# Refining a minibinder against a ribonuclease P protein

The surface covered by the binder spanned a β-sheet and its flanking helices and loops on the ribonuclease P protein component from Chloroflexota. All structures and binding outcomes here were computed, and none was measured in an experiment.

Target sequence: MHKKHRLRANADIERLRREGRSQAHPLLVILMLPNDREISRFGFAVGRRIGNAARRNQIKRRMREAVRHRLARQEVSSGWDVLLIARRPIAEASYQQVDEAIGLLLRRAKLVNEGLL

Starting binder, a helical protein of 71 residues: QDEDDFDFIFEIFRKAFRKAGSNEEVFEIAISLFREHLRKTGKGSEKAEKKVEELAEEMLDAWKDLKESSD

Predicted complex (target, then binder):
Amino acid sequence: MHKKHRLRANADIERLRREGRSQAHPLLVILMLPNDREISRFGFAVGRRIGNAARRNQIKRRMREAVRHRLARQEVSSGWDVLLIARRPIAEASYQQVDEAIGLLLRRAKLVNEGLL
Amino acid sequence: QDEDDFDFIFEIFRKAFRKAGSNEEVFEIAISLFREHLRKTGKGSEKAEKKVEELAEEMLDAWKDLKESSD
């Protein structure tokens, strides 16, 4: 995923934690808040209770890839800071299930462009 | 129903984050608010309280990961 789409600054993450809207899926939760930028940014959280460091990194890579290909296809609305938080069942999910869950959450959060032409 | 429960849980955590001076205080405030809600609604069972505690711990664990990754 391109660096411009990464949500990294601690202050921005803290603002999202305090002020963001949420929606839930069995595999993960999405938090979102408008930003004053022309692009959307994404952060990914996988807690230590989900698995060891290697497992958590694999899960993060799967979530990043699911977002990355949608960004590359311009399917995601601009101007949002977004946080994707893994839940425990994600440890047993396939990439396809993670990808479908992220697609569903983005659509439910109204962060998808395909219906607005 | 699980989606509505998560929206409510996140609202509780937003309130706790606004009031708290530390991550430990956030957890205590959030758990307290959640337990009071369960008692008022007549849904205060030991099983329900354990589920609230598990969800709160899961959320706090995720937030700790974010702080570690942002450095």
């Amino acid at each position: 995923m391109h660096k411009k789409h990464r949500l990294r600054a601690n202050a921005d993450i803290e603002r999202l934690r305090r002020e963001g809207r949420s929606q839930a899926h069995p595999l993960l939760v999405i938090l979102m808040l408008p930003n004053d930028r022309e692009i959307s940014r994404f952060g990914f959280a996988v807690g230590r209770r989900i698995g060891n460091a290697a497992r958590r990194n694999q899960i993060k890579r799967r979530m990043r890839e699911a977002v990355r290909h949608r960004l590359a296809r311009q399917e995601v609305s601009s101007g949002w800071d977004v946080l994707l938080i893994a839940r425990r069942p994600i440890a047993e999910a396939s990439y396809q299930q993670v990808d479908e869950a992220i697609g569903l959450l983005l659509r439910r959060a109204k962060l998808v462009n395909e219906g607005l032409l | 129903q699980d989606e509505d429960d998560f929206d409510f849980i996140f609202e509780i955590f937003r309130k706790a984050f606004r009031k708290a001076g530390s991550n430990e205080e956030v957890f205590e405030i959030a758990i307290s608010l959640f337990r009071e809600h369960l008692r008022k609604t007549g849904k205060g069972s030991e099983k329900a309280e354990k589920k609230v505690e598990e969800l709160a711990e899961e959320m706090l664990d995720a937030w700790k990961d974010l702080k570690e990754s942002s450095d």

Each mutant was made from, and compared with, the best design so far, called the reference. Residues belong to the binder unless labelled as the target's.

## 1. N23E and D61V

N23 lay in helix 2 and D61 in helix 3. Their contacts were unknown, since the starting binder could not be placed reliably on the target.

The predicted binding outlook was negative. The mutant also lacked a dependable placement, so contacts offered no explanation.

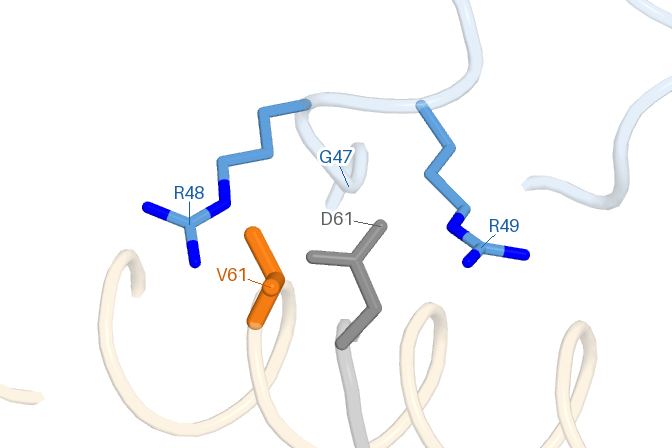
D61V near target G47, R48 and R49, with the old side chain gray, the new one orange and target residues blue. Dashes in these pictures mark polar contacts in a single prediction; some don't hold up in repeat predictions, and the text doesn't count them.

## 2. F10K, E58D, A62S and L66F

F10 in helix 1 became charged, while helix 3 received a shorter acid, a hydroxyl and an aromatic ring. None of the old residues had known partners.

Applied to the reference, these changes were predicted to disfavor binding. The binder's position stayed uncertain, as did the cause.

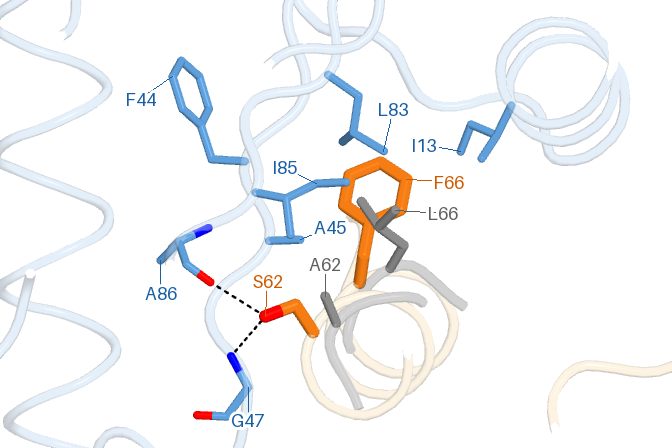
L66F and A62S near target I13, A45, L83 and I85.

## 3. E58D, W63I and S69E

These helix 3 changes shortened an acid, removed a bulky ring and added a negative charge, again at positions without assigned contacts.

This variant was about equal to the reference in predicted binding. It had no defined interface either, and was set aside.

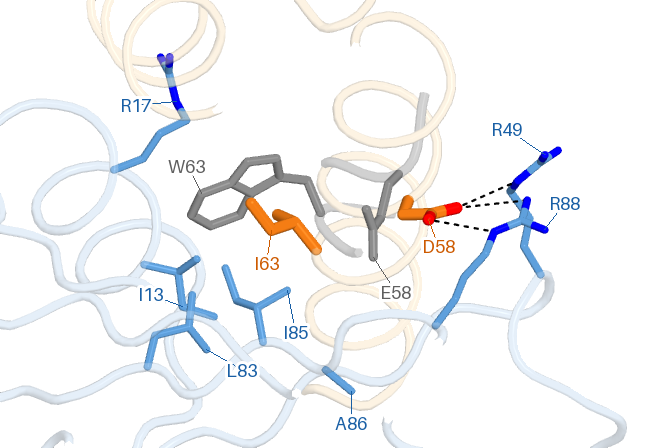
W63I and E58D near target I13, R17, I85 and R88.

## 4. D2E, A62G and D65E

D2 in helix 1 and D65 in helix 3 were lengthened, and A62 lost its methyl group. Their original partners were unknown.

The computed outlook was positive, and this mutant became the reference. In the now defined complex, E65 packed against target V46, hydrogen-bonded to its backbone and formed a salt bridge with target K60. G62 grazed target A45, G47 and I85, while E2 made no lasting contact. Glycine may have let the helix approach as the longer acid anchored it, though the changes were not tested separately.

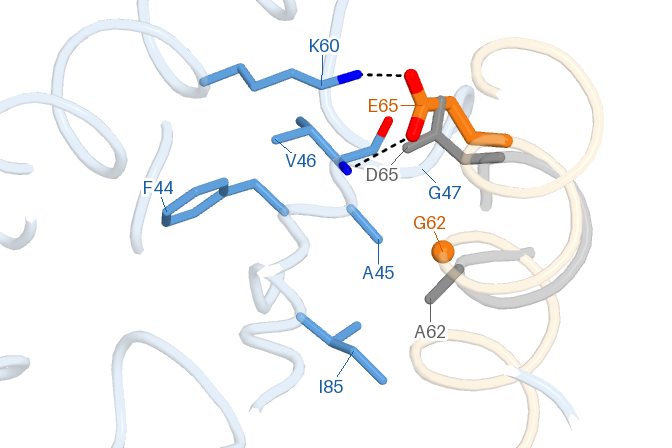
D65E and A62G near target A45, V46, G47, K60 and I85.

## 5. E58D, M59Y and S70N

In helix 3, E58 formed a salt bridge with target R87 and bonded to the backbone of target R88, while M59 brushed target L31 and I85. S70, in the tail, lightly touched target R8 and N10.

The changes favored modelled binding and were kept. D58 retained the backbone bond and moved its salt bridge to target R88. Y59 rested on target V29, L31 and I85, and N70 hydrogen-bonded to target N10 and the backbone of target R8. Fuller coverage of the hydrophobic sheet and the added polar contacts could both have helped.

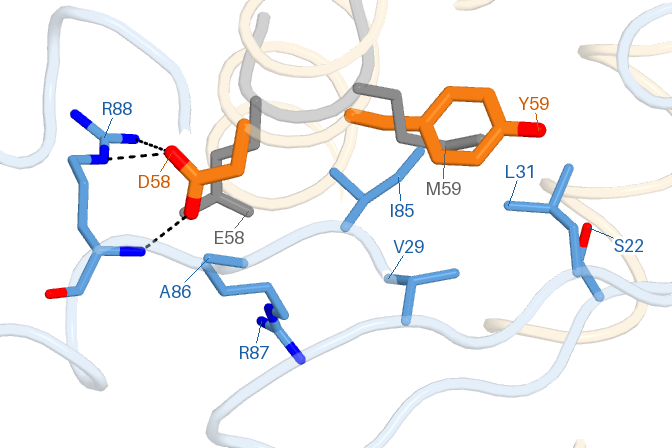
E58D and M59Y near target V29, L31, I85, R87 and R88.

## 6. F10T and E68Q

F10 lay across target S22, Q23, A24 and V29 on the sheet. E68, in helix 3, paired with target R48.

This mutant was a weaker predicted binder than the reference. T10 reached only target Q23, and Q68 replaced the salt bridge with a hydrogen bond. Either reduced packing or the missing charge might have been responsible.

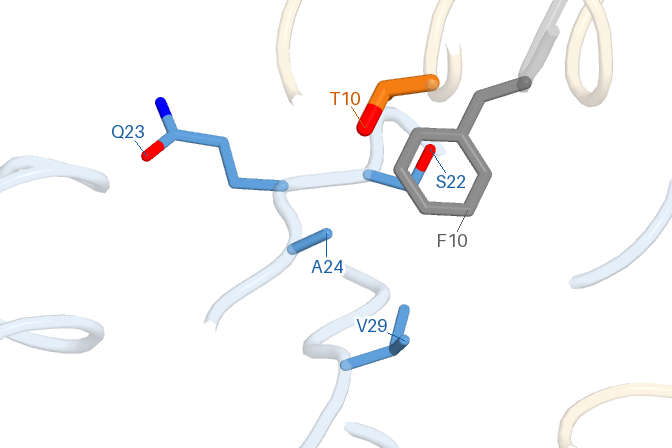
F10T near target S22, Q23, A24 and V29.

## 7. R14S and L66M

R14, in helix 1, leaned on target R18 and E19 and bonded to the backbone of target G20. L66 touched target I13 and L83.

The modelled outlook was negative. S14 traded those contacts for a hydrogen bond to target S22, whereas M66 kept its partners and added target A45. Serine's short reach seemed the likelier cause.

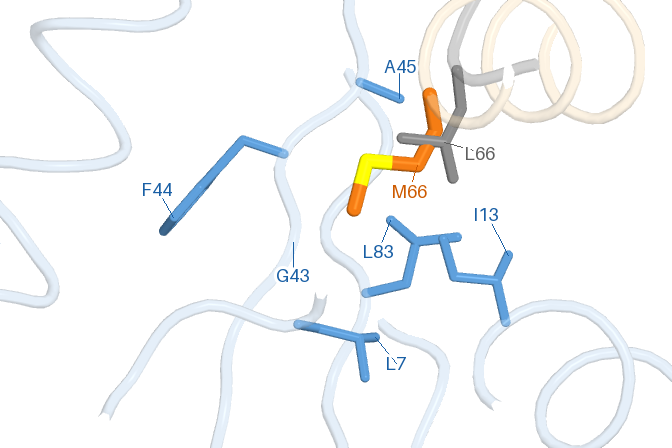
L66M near target I13, A45 and L83.

## 8. D61Q and W63Y

D61 sat against target G47 and R49, hydrogen-bonding to the backbone of target R48 and R49. W63 covered target I13, R17, L31, L83 and I85.

Together, the changes strongly disfavored predicted binding, and the binder could no longer be placed reliably. Aspartate suits the exposed backbone amides at the start of a helix, so its loss may have mattered, but so may the smaller, more polar ring.

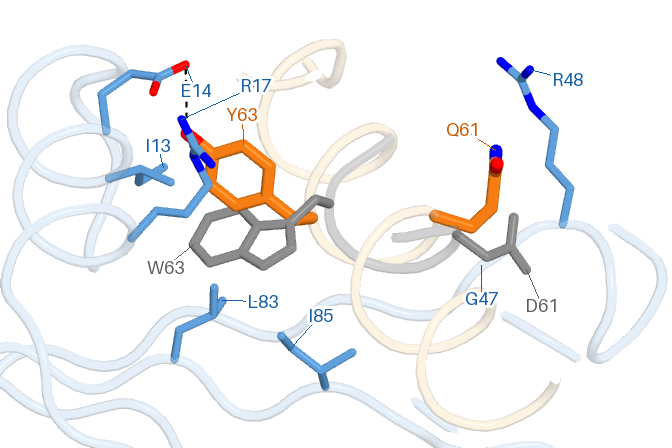
W63Y and D61Q near target I13, R17, G47, R48 and I85.

## 9. F10L, F17E and K67R

F10 contacted target S22, Q23, A24 and V29, and F17, further along helix 1, lay against target R17. K67, in helix 3, had no regular partner.

The variant was expected to bind more weakly than the reference. L10 retained only target V29. E17 formed a salt bridge with target R17, and R67 formed one with target E14 while approaching the like charge of target R17. The new ion pairs apparently did not make up for the lost aromatic rings.

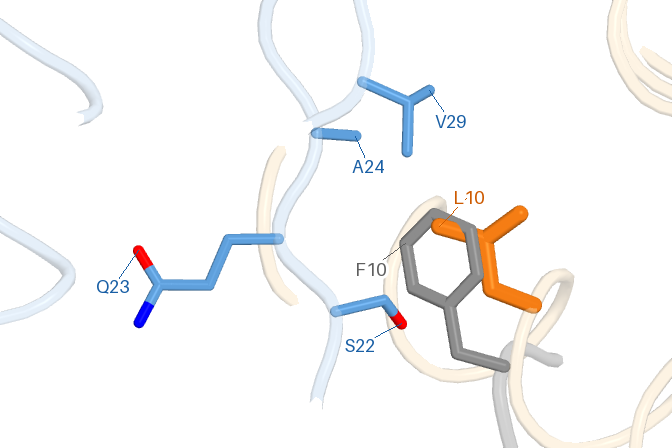
F10L near target S22, Q23, A24 and V29.

## 10. F10M, E54D and D61E

F10 covered the sheet, the backbone of E54 in helix 3 bonded to target R88, and D61 held the backbone of target R48 and R49.

The predicted outlook was negative. M10 touched only target S22 and V29. D54 gained a salt bridge with target R88, but E61 lost the backbone bonds despite keeping its charge. Poorer fit at position 10 or 61 was a plausible reason.

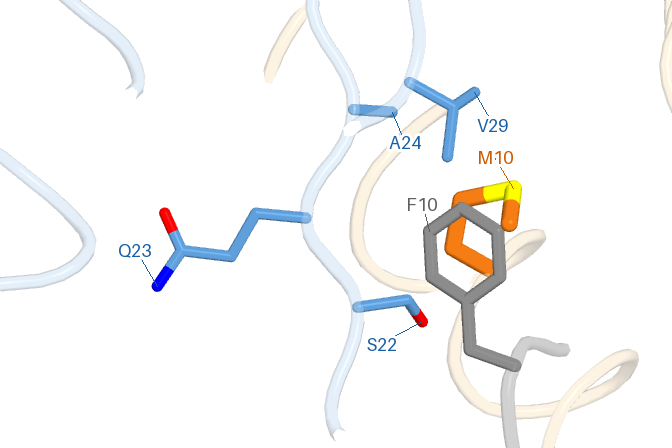
F10M near target S22, Q23, A24 and V29.

## 11. R18Y, E57I, D61N and E65M

Binder R18, in helix 1, skimmed target R18. In helix 3, E57 paired with target R88 and E65 with target K60, while D61 bonded to the backbone of target R48 and R49.

These changes were computed to disfavor binding heavily. Y18 found no stable partner, and N61 only grazed target G47 and R49. I57 and M65 still packed against the target but could not form salt bridges. Stripping acids from a helix facing a basic surface probably drove the loss.

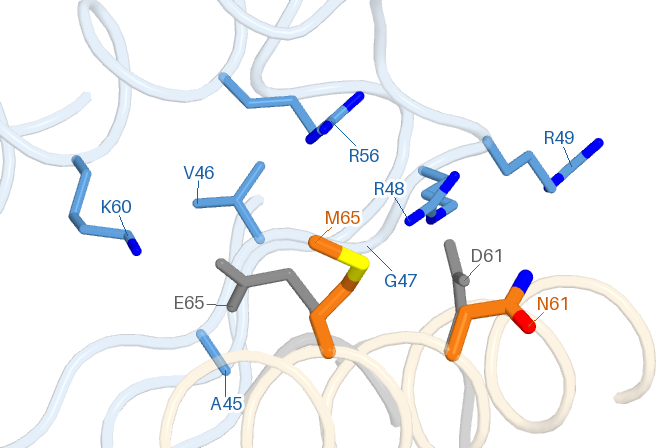
E65M and D61N near target V46, G47, R48, R49 and K60.

## 12. L33M, E46P, E54T and W63I

L33 in helix 2 and E46 in helix 3 had no persistent target contacts. E54 bonded through its backbone to target R88, and W63 spanned target I13, R17, L31, L83 and I85.

This mutant was a stronger predicted binder and became the reference. T54 rested on target R88 and I63 on target I13 and R17, while M33 and P46 stayed unengaged. Elsewhere, F17 gained target E14, D58 gained target I50, and F10 exchanged target Q23 and A24 for target L31. The binder may have settled into a better fit, but the contacts singled out no one change.

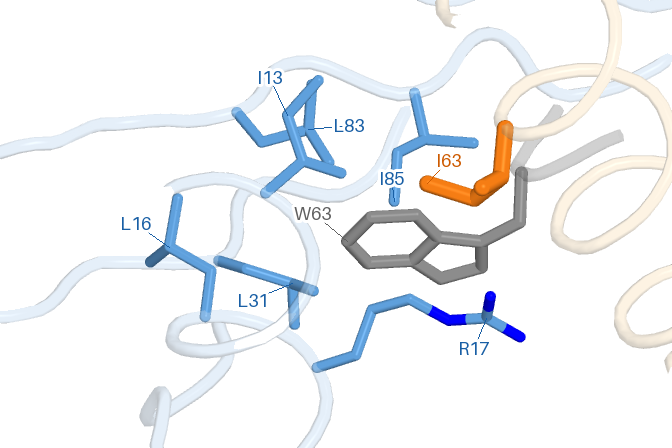
W63I near target I13, R17, L31, L83 and I85.

## 13. F17E and K40R

F17 now lay on target E14, R17 and R18. K40, in helix 2, did not consistently reach the target.

The computed outlook was negative. E17 paired with target R17 but sat near the like charge of target E14, and R40 remained free. Lost ring packing, perhaps with some repulsion, was the likely cost.

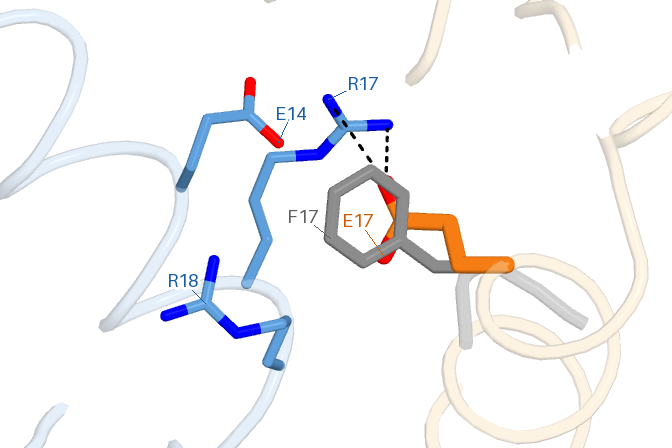
F17E near target E14, R17 and R18.

## 14. F17E and K67R

F17 covered the same target helix. K67 touched target N10 and paired with target E14, close to the positive target R17.

Applied to the reference, the pair disfavored modelled binding. E17 again exchanged packing for a salt bridge with target R17, while R67 kept its charged neighbors but lost target N10. The repeat suggested that position 17 needed a broad packing surface more than a charge.

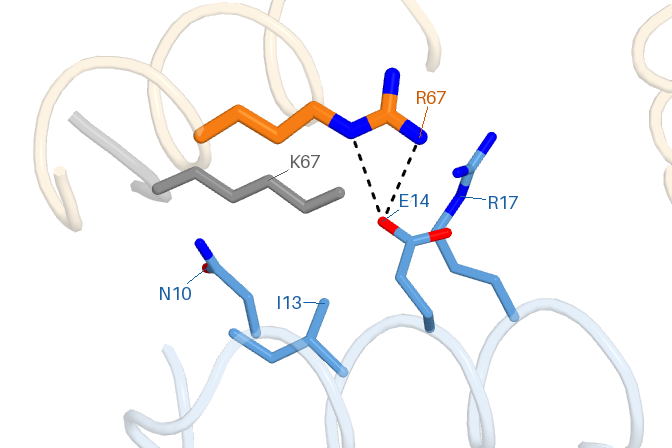
K67R near target N10, I13, E14 and R17.

## 15. F6V and R14K

F6, early in helix 1, touched target A24 and R87. R14 lay along target R18 and E19 and bonded to the backbone of target G20.

This variant was predicted to bind more strongly and replaced the reference. K14 preserved the arginine's contacts, and V6 kept only target A24. Nearby, E3 gained packing against target A24 and H25, and D7 bonded to target S22. The smaller valine may have let helix 1 sit closer, although lysine could also have contributed.

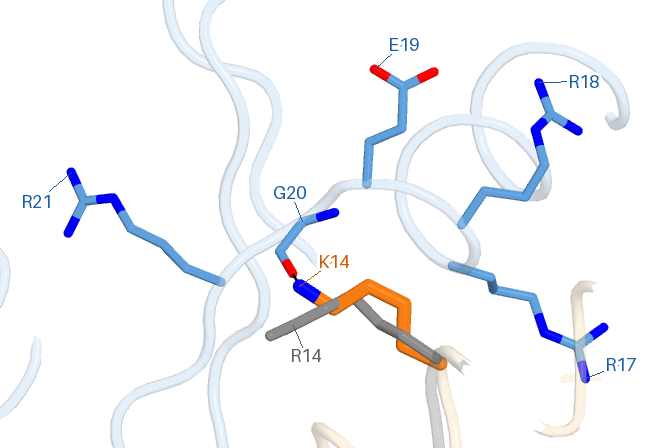
R14K near target R18, E19 and G20.

## 16. K14R, F17E and S69E

K14 contacted target R18, E19 and G20, and F17 covered target E14, R17 and R18. S69 had no steady partner.

The predicted outlook was strongly negative. R14 added backbone hydrogen bonds but left target E19, while E17 and E69 formed salt bridges with target R17 and target K60, respectively. Packing lost at position 17, and by E3 and F10, probably outweighed these polar gains.

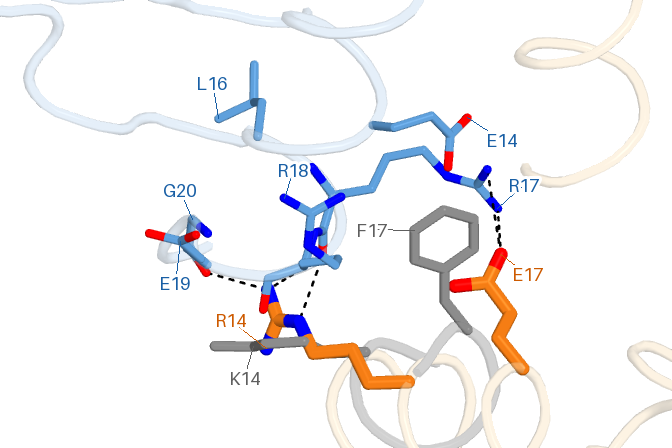
K14R and F17E near target E14, R17, R18, E19 and G20.

## 17. F10L, K14R and F17E

F10 now rested on target S22, V29, L31 and I85. K14 and F17 together held target E14 and target R17 through G20.

The changes sharply disfavored computed binding. L10 only skimmed the sheet, R14 again left target E19, and E17 paired with target R17 near the repelling target E14. Removing both rings likely deprived helix 1 of its main packing surfaces.

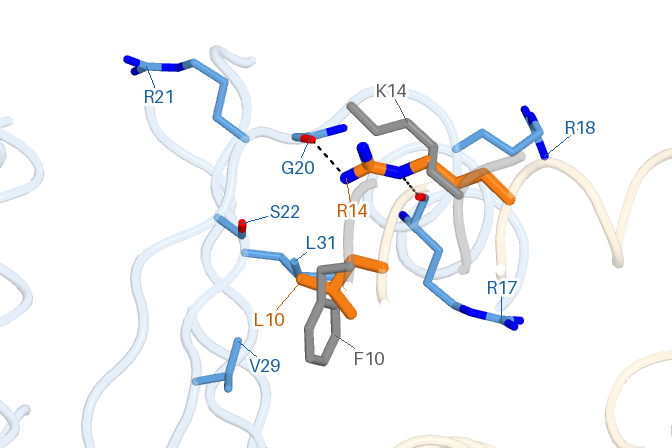
K14R and F10L near target R17, R18, G20, S22, V29 and L31.

## 18. R18L and L60Y

Binder R18 hydrogen-bonded to the backbone of target R18. L60, in helix 3, made glancing contact with target R17.

This mutant was a far weaker predicted binder than the reference. L18 packed against target R18 without the hydrogen bond, and Y60 made no lasting contact. E3 and K14 also lost packing. The missing bond or the bulkier tyrosine might have shifted helix 1.

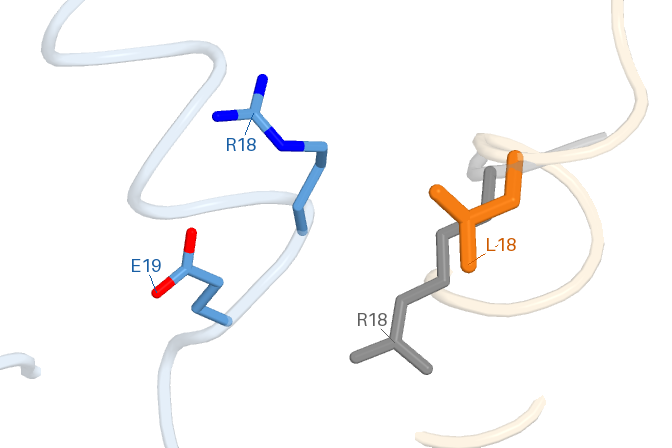
R18L near target R18 and E19.

## What this target wants from a binder

Mutant 15 was the best design, with far better predicted binding than the start and a confidently modelled interface. It combined the changes of mutants 4, 5, 12 and 15.

Final sequence: QEEDDVDFIFEIFKKAFRKAGSNEEVFEIAISMFREHLRKTGKGSPKAEKKVETLAEDYLDGIKELKESND

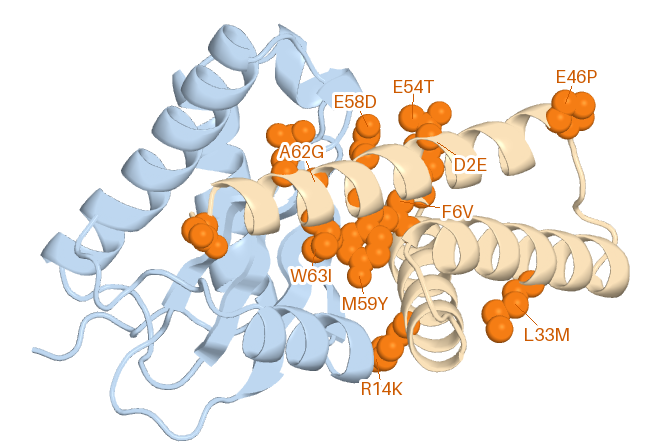
The final complex, with the target pale blue, the binder pale orange and side chains that differ from the start shown as orange spheres.

On helix 1, the predictions favored phenylalanine at position 10, over the hydrophobic sheet, and at position 17, against target E14, R17 and R18. They also favored long hydrogen-bond donors, K14 and R18, that reached the target backbone.

On helix 3, they favored the acids E57, D58, D61 and E65, facing target R49, R56 and R88, with aspartate in particular at position 61. Y59 and L66 supplied packing against target I85 and I13. The smaller residues V6, G62 and I63 each accompanied a predicted gain.

Because every mutant combined changes, these preferences remained inferences. The predictions argued against replacing F10 or F17, neutralizing the acidic face, or giving up broad packing for an extra salt bridge.